Engineer: What stands out at this site on the target?

Analyst: An exposed tryptophan on one of the target's helices, with a phenylalanine one turn before it. Several side chains from the binder's first helix rest on that tryptophan. The target is the single-stranded DNA-binding protein from a Campylobacter species, a protein that coats exposed single-stranded DNA.

Engineer: These are the two chains I am starting from.
Target, single-stranded DNA-binding protein: MNIVILKGRLTRDSEIKEFQGGGKVLNNALALSRVWYDQDRNKHEETDFVDIKANFVDIKANNGVADFIAKWFKKGDGISIEGRLKQESWHDKETGANRSRIVVLVENAFLS
Starting binder, 84 residues: DEDELDRALRRIMRLFRKFLRRNDGIFFDIDDDDDDDDDDDDDASAKVRRVYRMVRRFARAYIAGDVTESDARSFLRRLRAAIQ

A model of the two together, with the target as the first chain:
Amino acid sequence: MNIVILKGRLTRDSEIKEFQGGGKVLNNALALSRVWYDQDRNKHEETDFVDIKANFVDIKANNGVADFIAKWFKKGDGISIEGRLKQESWHDKETGANRSRIVVLVENAFLS
Amino acid sequence: DEDELDRALRRIMRLFRKFLRRNDGIFFDIDDDDDDDDDDDDDASAKVRRVYRMVRRFARAYIAGDVTESDARSFLRRLRAAIQ
């Protein structure tokens, strides 16, 4: 089972890349945060990390999901997503290094 | 008309966002396999789960291109009834 459900804010406006054959891809990131209050009702805000890399989770969407996110959400908007973790790996031909990252492949998105 | 579908979707999104704010702090299990119909269940968690599942299903259909304006208007009525 590989299921991820996250709520956060988009870190940038989305850009869609189109490929030959009609495929579409969107890459963005989600900022995750938590809010709490002390006894004097002073607001404190923290960003929780979802993985080992920081307060931000890279997200990727294809085709209809990419179109939906790009049309209805902007930088800073709250968004809820459902998806799965995917490791993306590639070989950098210039340096010879193997590179990888972890992304959430978004399968459904809606307001939060 | 695509503009009318967009208007219906904006109303759905606004209503769901208001519902989530009104029910902030309620936890629920989205993958609960036991969905027995508790007719007398006033559990706020069960209601939030039902509404969340409704909206999730609708979003999937919309993203797939399977939602007409009539479908969205029908969904908006069902969503209002489910929220009260």
């Amino acid at each position: 089972m590989n299921i991820v459900i996250l709520k956060g804010r988009l870190t940038r406006d989305s850009e869609i890349k189109e490929f030959q054959g009609g495929g579409k891809v969107l890459n963005n990131a989600l900022a995750l945060s938590r809010v709490w209050y002390d006894q004097d009702r002073n607001k404190h805000e923290e960003t929780d990390f979802v993985d080992i890399k920081a307060n931000f989770v890279d997200i990727k969407a294809n085709n209809g999901v990419a179109d939906f996110i790009a049309k209805w959400f902007k930088k800073g908007d709250g968004i809820s997503i459902e998806g799965r973790l995917k490791q993306e790996s590639w070989h950098d031909k210039e340096t010879g290094a193997n590179r990888s990252r972890i992304v959430v492949l978004v399968e459904n998105a809606f307001l939060s | 008309d695509e503009d009318e579908l967009d208007r219906a979707l904006r109303r759905i999104m606004r209503l769901f966002r208001k519902f989530l704010r009104r029910n902030d702090g309620i936890f629920f299990d989205i993958d609960d396999d036991d969905d027995d119909d508790d007719d007398d269940d006033d559990d706020a968690s069960a209601k939030v789960r039902r509404v969340y599942r409704m909206v999730r299903r609708f979003a999937r259909a919309y993203i797939a291109g399977d939602v007409t304006e009539s479908d969205a208007r029908s969904f908006l009525r069902r969503l209002r009834a489910a929220i009260q």

Analyst: The tryptophan is W72 and the phenylalanine F68. Around them lie the target's G64, V65 and K71, the strand residues D77, E82, N108, A109 and F110, and the loop residues L111 and S112. The binder's helix 1 covers W72 and L111, while its helix 2 covers F68 and reaches E82. Both the structures and the shifts in binding discussed here are a computational model's forecasts; none has been observed in an experiment.

Engineer: First trial: R17→M/R56→K/Y62→W/I63→F. R17 touches the target's L111. R56 forms a salt bridge with E82, and its own backbone hydrogen-bonds to N108. Y62 lies on F68 and hydrogen-bonds to W72, and I63 fills the space by G64, V65 and F68. What happens?

Analyst: The combination is predicted to weaken binding, so the parent sequence stays as it is. The model finds no dependable placement for the variant, so no new contacts can be read. One possible reason is the added bulk at 62 and 63, but the trial cannot separate the four substitutions.

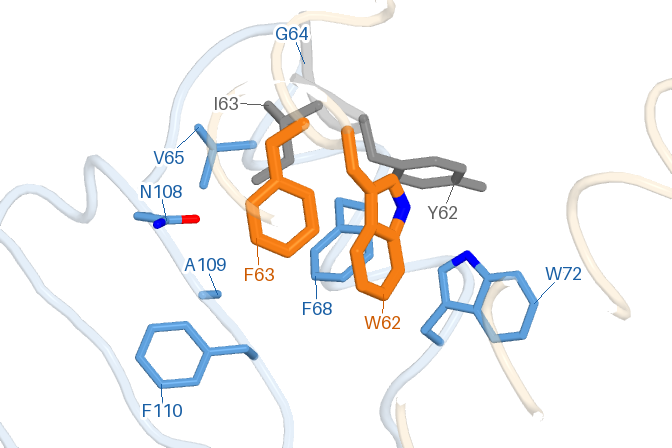
Close-up of Y62→W/I63→F laid onto the earlier design's pose, near the target's F68, W72 and F110, with old side chains gray, new ones orange and target residues blue. The close-ups each come from a single predicted structure, whose polar contacts are dashed; the text follows the consensus of the predictions, so the two can differ.

Engineer: Next, F16→R alone. F16 sits on helix 1 against the target's F110.

Analyst: Predicted affinity falls, and the parent sequence is unchanged. Again the modelled complex is too uncertain to give contacts for R16. Since this is a single substitution, the loss belongs to it. Probably a charged side chain is a poor replacement for an aromatic one beside a phenylalanine.

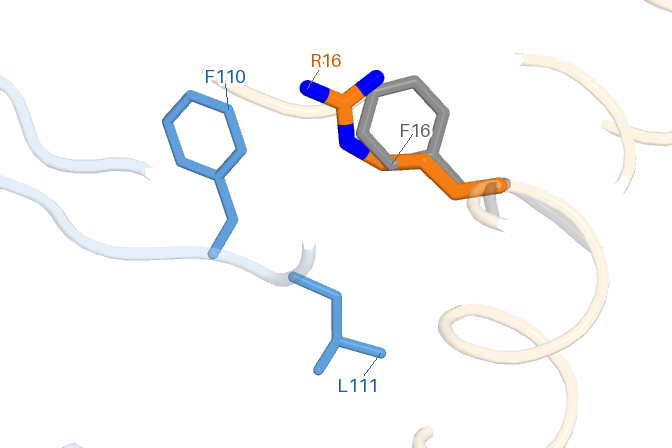
Close-up of F16→R laid onto the earlier design's pose, with the target's F110 and L111.

Engineer: Now R17→K/I63→T. The old residues are the arginine by the target's L111 and the isoleucine against G64, V65 and F68.

Analyst: This pair, too, is expected to bind less well than the parent sequence, which is kept. No trustworthy contacts emerge for K17 or T63. Lysine keeps the positive charge, whereas threonine is smaller and more polar than isoleucine, which may leave the greasy patch around F68 less well filled. That remains a guess, because the two were changed together.

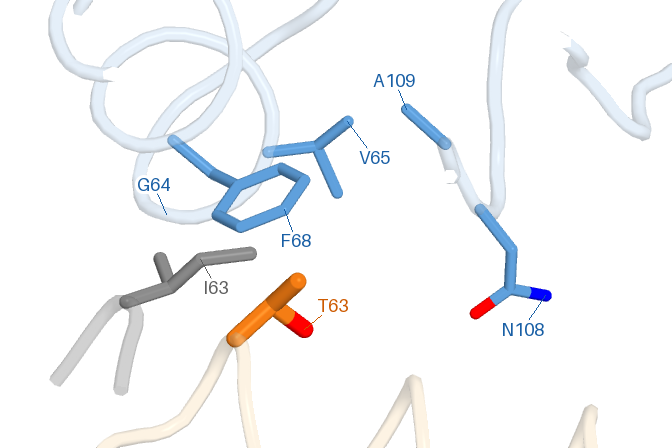
Close-up of I63→T, with the target's G64, V65, F68, N108 and A109.

Engineer: What about L9→M/D33→G? L9 rests on the target's W72, and D33 is in a loop with no steady contact.

Analyst: This trial is predicted to strengthen binding, and both substitutions enter the parent sequence. M9 still lies on W72, and G33 still touches nothing. Methionine is also hydrophobic, so it plausibly suits the tryptophan's face, but the contacts do not show where the gain comes from or which substitution brings it.

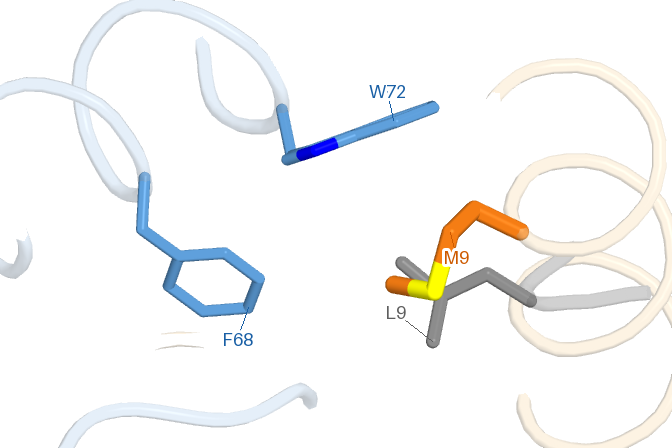
Close-up of L9→M, with the target's F68 and W72.

Engineer: Then D6→E/L20→I. D6 makes a salt bridge with the target's K71, and L20 touches S112.

Analyst: Predicted affinity hardly moves, so neither substitution is adopted. E6 keeps the salt bridge and also lies along K71, while I20 touches L111 as well as S112. Glutamate carries the same charge as aspartate, and isoleucine is as greasy as leucine, which would fit so small an effect.

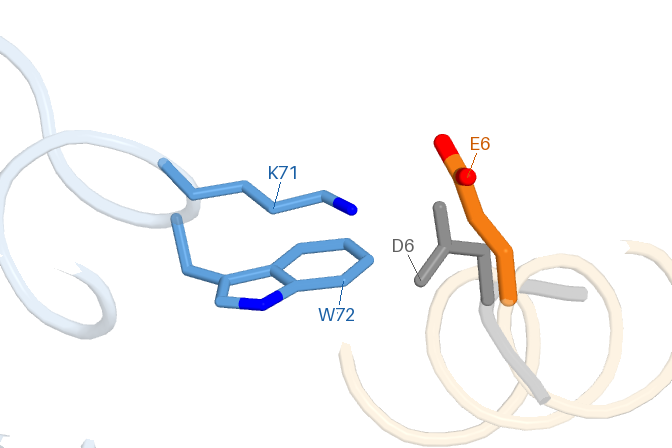
Close-up of D6→E, with the target's K71 and W72.

Engineer: Consider Y52→L/I63→Y. In the current model Y52 hydrogen-bonds to the target's S80 and touches F110, and I63 is against G64, V65 and F68.

Analyst: Here binding is predicted to weaken greatly, and the parent sequence stands. The model offers no reliable pose for L52 or Y63. Leucine cannot make tyrosine's side-chain hydrogen bond, and tyrosine is larger than the isoleucine it replaces. Either could contribute, and this trial does not tell them apart.

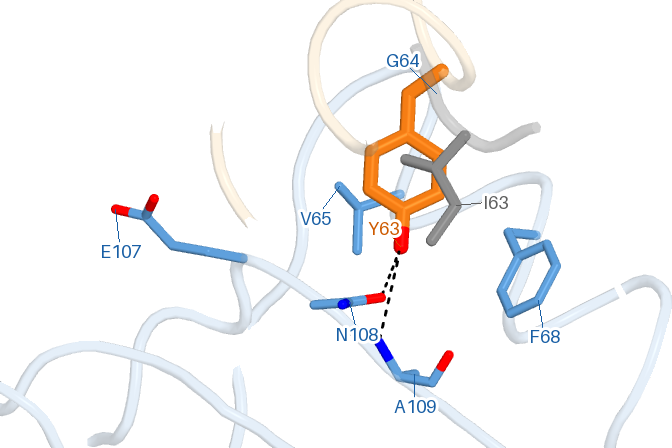
Close-up of I63→Y, with the target's G64, V65, F68, E107, N108 and A109.

Engineer: Position 20 again, this time L20→E alone. The leucine touches the target's S112.

Analyst: The single substitution is predicted to strengthen binding, and it joins the parent sequence. E20 still touches S112 and adds a salt bridge with the target's K7, a likely source of the gain because the charges are opposite. Nearby, R17 now hydrogen-bonds to the backbone of W72 and pairs with D77, giving up L111. F16 gains S112, and Y52 loses F110.

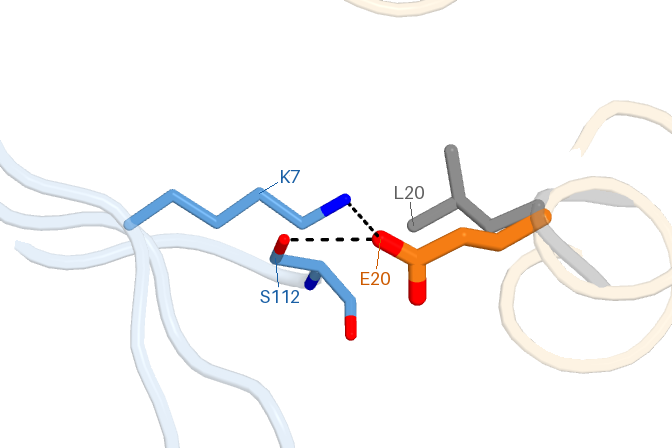
Close-up of L20→E, the old binder laid onto the new pose, with the target's K7 and S112.

Engineer: Next is D32→L, in the loop. D32 has no steady contact with the target.

Analyst: Predicted binding stays about level, so D32 is retained. L32 touches nothing on the target either, although nearby I30 now meets the target's I5. A position this far from the target probably has little direct say.

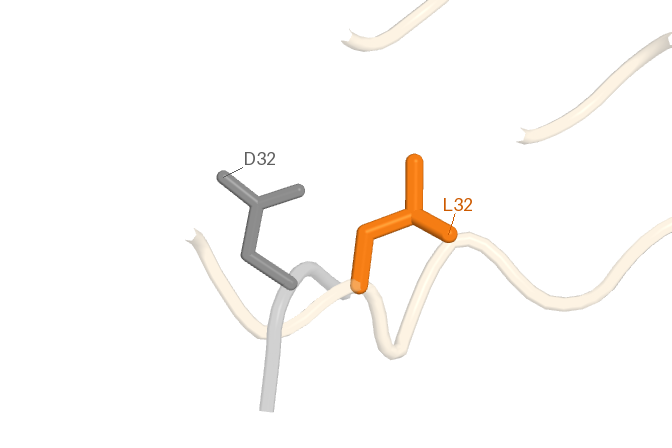
Close-up of D32→L, the old binder laid onto the new pose, with no target residue near enough to be drawn.

Engineer: Now A59→E/A81→R. A59 touches the target's F110 from helix 2, and A81, on helix 3, touches nothing.

Analyst: The pair is predicted to weaken binding and is not carried forward. E59 reaches both F68 and F110, and R81 remains out of contact, but the whole pose shifts. R17 loses both its hydrogen bond to W72's backbone and its salt bridge with D77, touching S112 instead, and M13 leaves F73. Losing R17's charge pairing may outweigh what E59 gains.

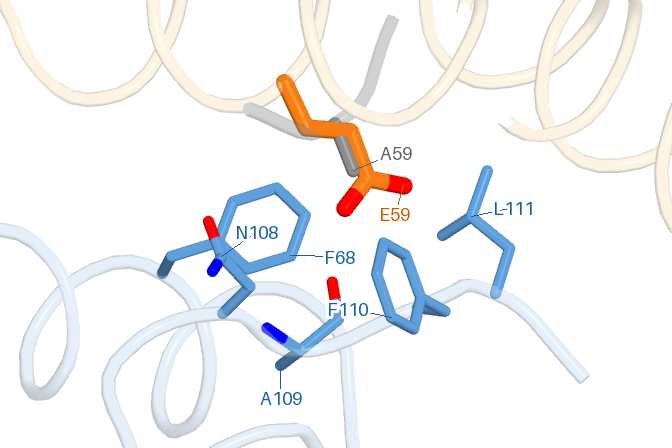
Close-up of A59→E, with the target's F68, N108, A109, F110 and L111.

Engineer: A larger set: M9→E/R10→H/G25→I/I63→K. M9 and R10 both lie on the target's W72, G25 has no steady contact, and I63 is against G64, V65 and F68.

Analyst: Predicted affinity drops steeply, and the parent sequence is kept. No credible pose is available for the new side chains. Charged groups at 9 and 63 would replace hydrophobic ones beside W72 and F68, a likely problem, though the share of each substitution is unknown.

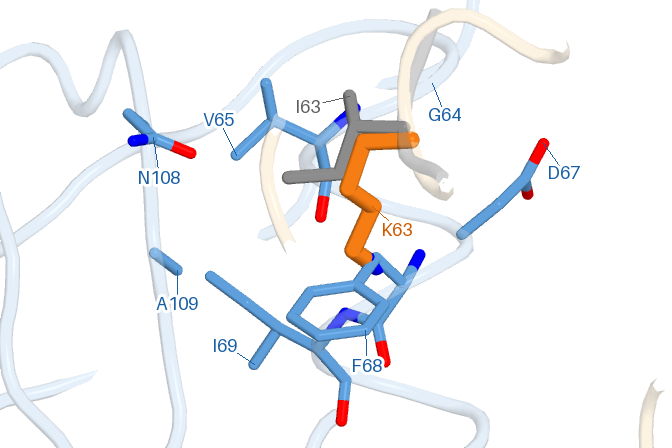
Close-up of I63→K laid onto the earlier design's pose, with the target's G64, V65, D67, F68, I69, N108 and A109.

Engineer: And D6→Q/A59→H/Y62→W/I63→F? D6 pairs with the target's K71 and touches W72, A59 touches F110, Y62 lies on F68 and W72 with a hydrogen bond to W72, and I63 is in its usual place by F68.

Analyst: A large loss in binding is predicted, so none of the four is kept. The model cannot position the variant with confidence. Glutamine is neutral and so cannot keep the salt bridge with K71, which may be part of the cause, but nothing here isolates it.

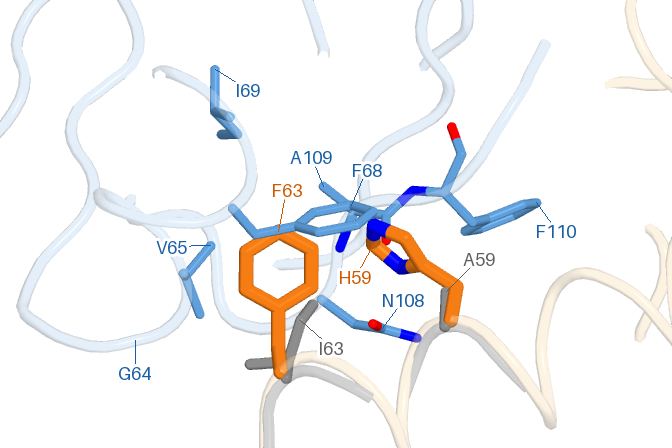
Close-up of A59→H/I63→F laid onto the earlier design's pose, with the target's G64, V65, F68, I69, N108, A109 and F110.

Engineer: Let us take A59→E by itself. The alanine touches the target's F110.

Analyst: On its own it is predicted to weaken binding, and A59 stays. E59 again touches F68 and F110, and Y52 regains F110. But R17 once more gives up W72's backbone and D77 for S112, and E20 lets go of S112. As before, the lost pairing between R17 and D77 is a reasonable suspect.

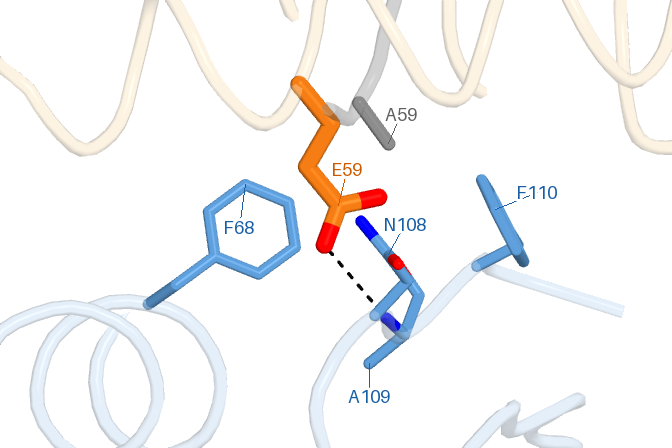
Close-up of A59→E, with the target's F68, N108, A109 and F110.

Engineer: Then F28→D/Y52→R. F28 has no steady contact, and Y52 only grazes the target's K7, F110, L111 and S112.

Analyst: This trial is predicted to strengthen binding, and the parent sequence takes on both substitutions. The contacts do not explain why: D28 touches nothing, R52 sits near K7, which has the same charge, and F16 loses S112.

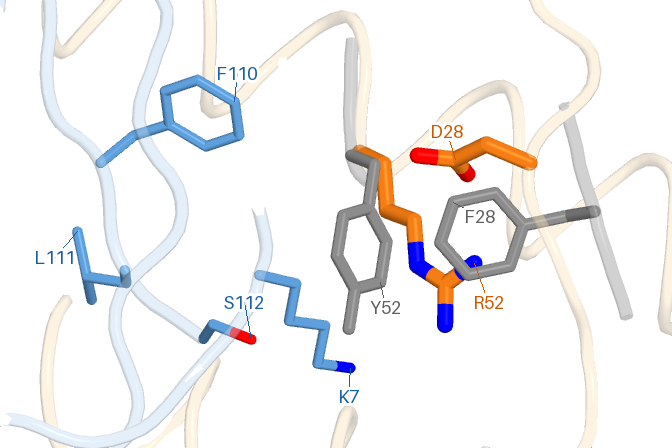
Close-up of F28→D/Y52→R, with the target's K7, F110, L111 and S112.

Engineer: With that parent, try V48→A/A59→E. V48 has no steady contact, and A59 touches the target's F110.

Analyst: Binding is predicted to be much the same, so neither is adopted. E59 now reaches F68, F110 and L111, and its side chain hydrogen-bonds to L111's backbone. R17 keeps its contacts this time. Against that, E20 loses its salt bridge with K7 and R56 loses the one with E82, while R52 moves away from K7. Gains and losses may roughly cancel.

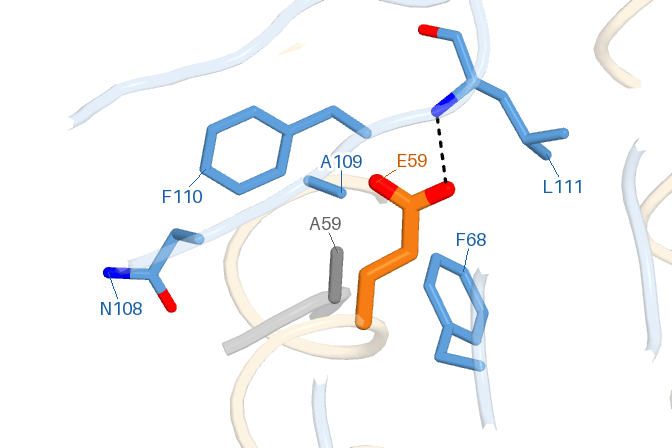
Close-up of A59→E in the trial with V48→A, with the target's F68, N108, A109, F110 and L111.

Engineer: Now M13→I/A59→E. M13 touches the target's W72, F73 and L111, and A59 touches F110.

Analyst: Predicted affinity rises, and both substitutions are carried forward. I13 keeps W72 and L111 but not F73. E59 makes the same contacts as in the previous trial, the same two salt bridges are lost, and R60 gains F110. The contacts alone do not account for the better result. E59 does seem to depend on the sequence around it.

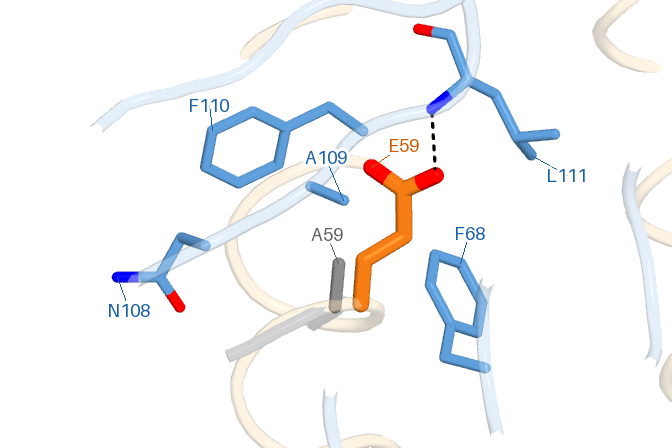
Close-up of A59→E in the trial with M13→I, with the target's F68, N108, A109, F110 and L111.

Engineer: Next, D3→A/F16→Y/D24→A/S45→V. F16 touches the target's L111, and the other three have no steady contact.

Analyst: Together they are predicted to strengthen binding, and all four join the parent sequence. Y16 touches L111 and S112, and F27 also reaches S112. The side chains of R52 and R56 now hydrogen-bond to S112's backbone, while E59 draws back from L111's side chain. Tyrosine keeps the aromatic ring and adds a polar group, which may suit this mixed spot, but the four substitutions are not separated.

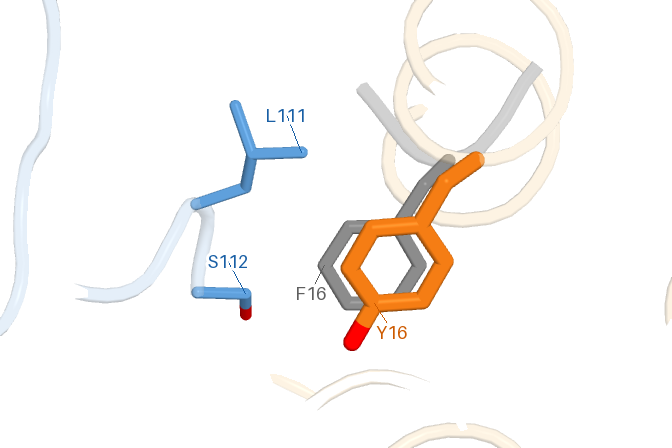
Close-up of F16→Y, with the target's L111 and S112.

Engineer: And R17→Q/R56→A? R17 hydrogen-bonds to the backbone of the target's W72 and pairs with D77. R56 touches F110 and hydrogen-bonds to S112's backbone.

Analyst: Binding is predicted to weaken severely, and the parent sequence is unchanged. Q17 has only a faint contact with S112, and A56 keeps F110 alone. Y16, F27 and R52 all lose S112, though E59 gains A109. Neutral glutamine cannot form the salt bridge with D77, a probable part of the loss.

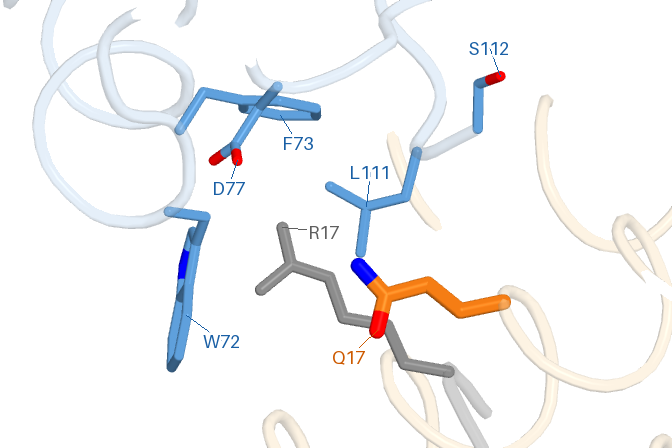
Close-up of R17→Q, with the target's W72, F73, D77, L111 and S112.

Engineer: Which sequence is the overall best?

Analyst: The parent sequence left by the D3→A/F16→Y/D24→A/S45→V trial. It is predicted to bind far more strongly than the starting design.
Best binder by prediction: DEAELDRAMRRIIRLYRKFERRNAGIFDDIDDGDDDDDDDDDDAVAKVRRVRRMVRRFERAYIAGDVTESDARSFLRRLRAAIQ

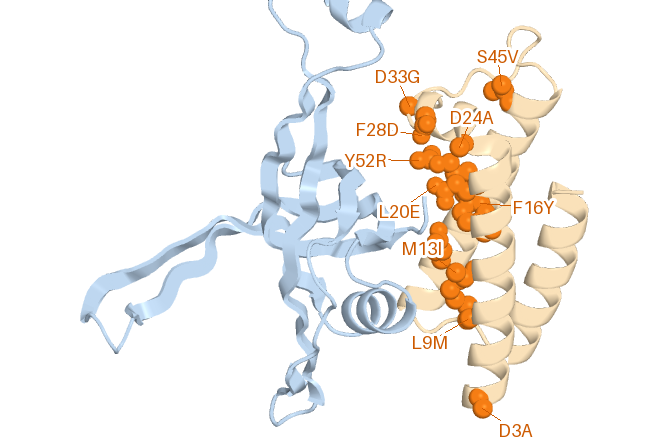
The whole final complex, with the target pale blue, the binder pale orange and the side chains that differ from the start as orange spheres.

Engineer: What does this target want from a binder?

Analyst: On helix 1, the predictions favor hydrophobic side chains at 9 and 13 against W72, with R10 alongside. They favor an acid at 6 to pair with K71; glutamate does about as well there as aspartate. Position 16 favors an aromatic residue, and arginine alone is predicted to hurt. Position 17 favors arginine, which pairs with D77; lysine, methionine and glutamine all appear only in weakened combinations. Glutamate at 20 helps when introduced alone, although its salt bridge with K7 is absent from the final model.

On helix 2, I63 fits beside V65 and F68. Phenylalanine, threonine, tyrosine and lysine there all come with losses, though never alone. Y62 is best kept, since tryptophan appears only in two losing combinations. Arginines at 52 and 56 reach S112's backbone, and R60, never varied, pairs with E82. Glutamate at 59 is conditional: predicted to hurt in the earlier parent, but part of a gain later.

What to avoid, then, is charge against the greasy surface of F68, W72 and F110, unless it has a partner as E59 does in L111's backbone, and any swap that costs R17 its hold on D77. Substitutions away from the interface are harder to read: D32→L changes little, and the others were never tested alone.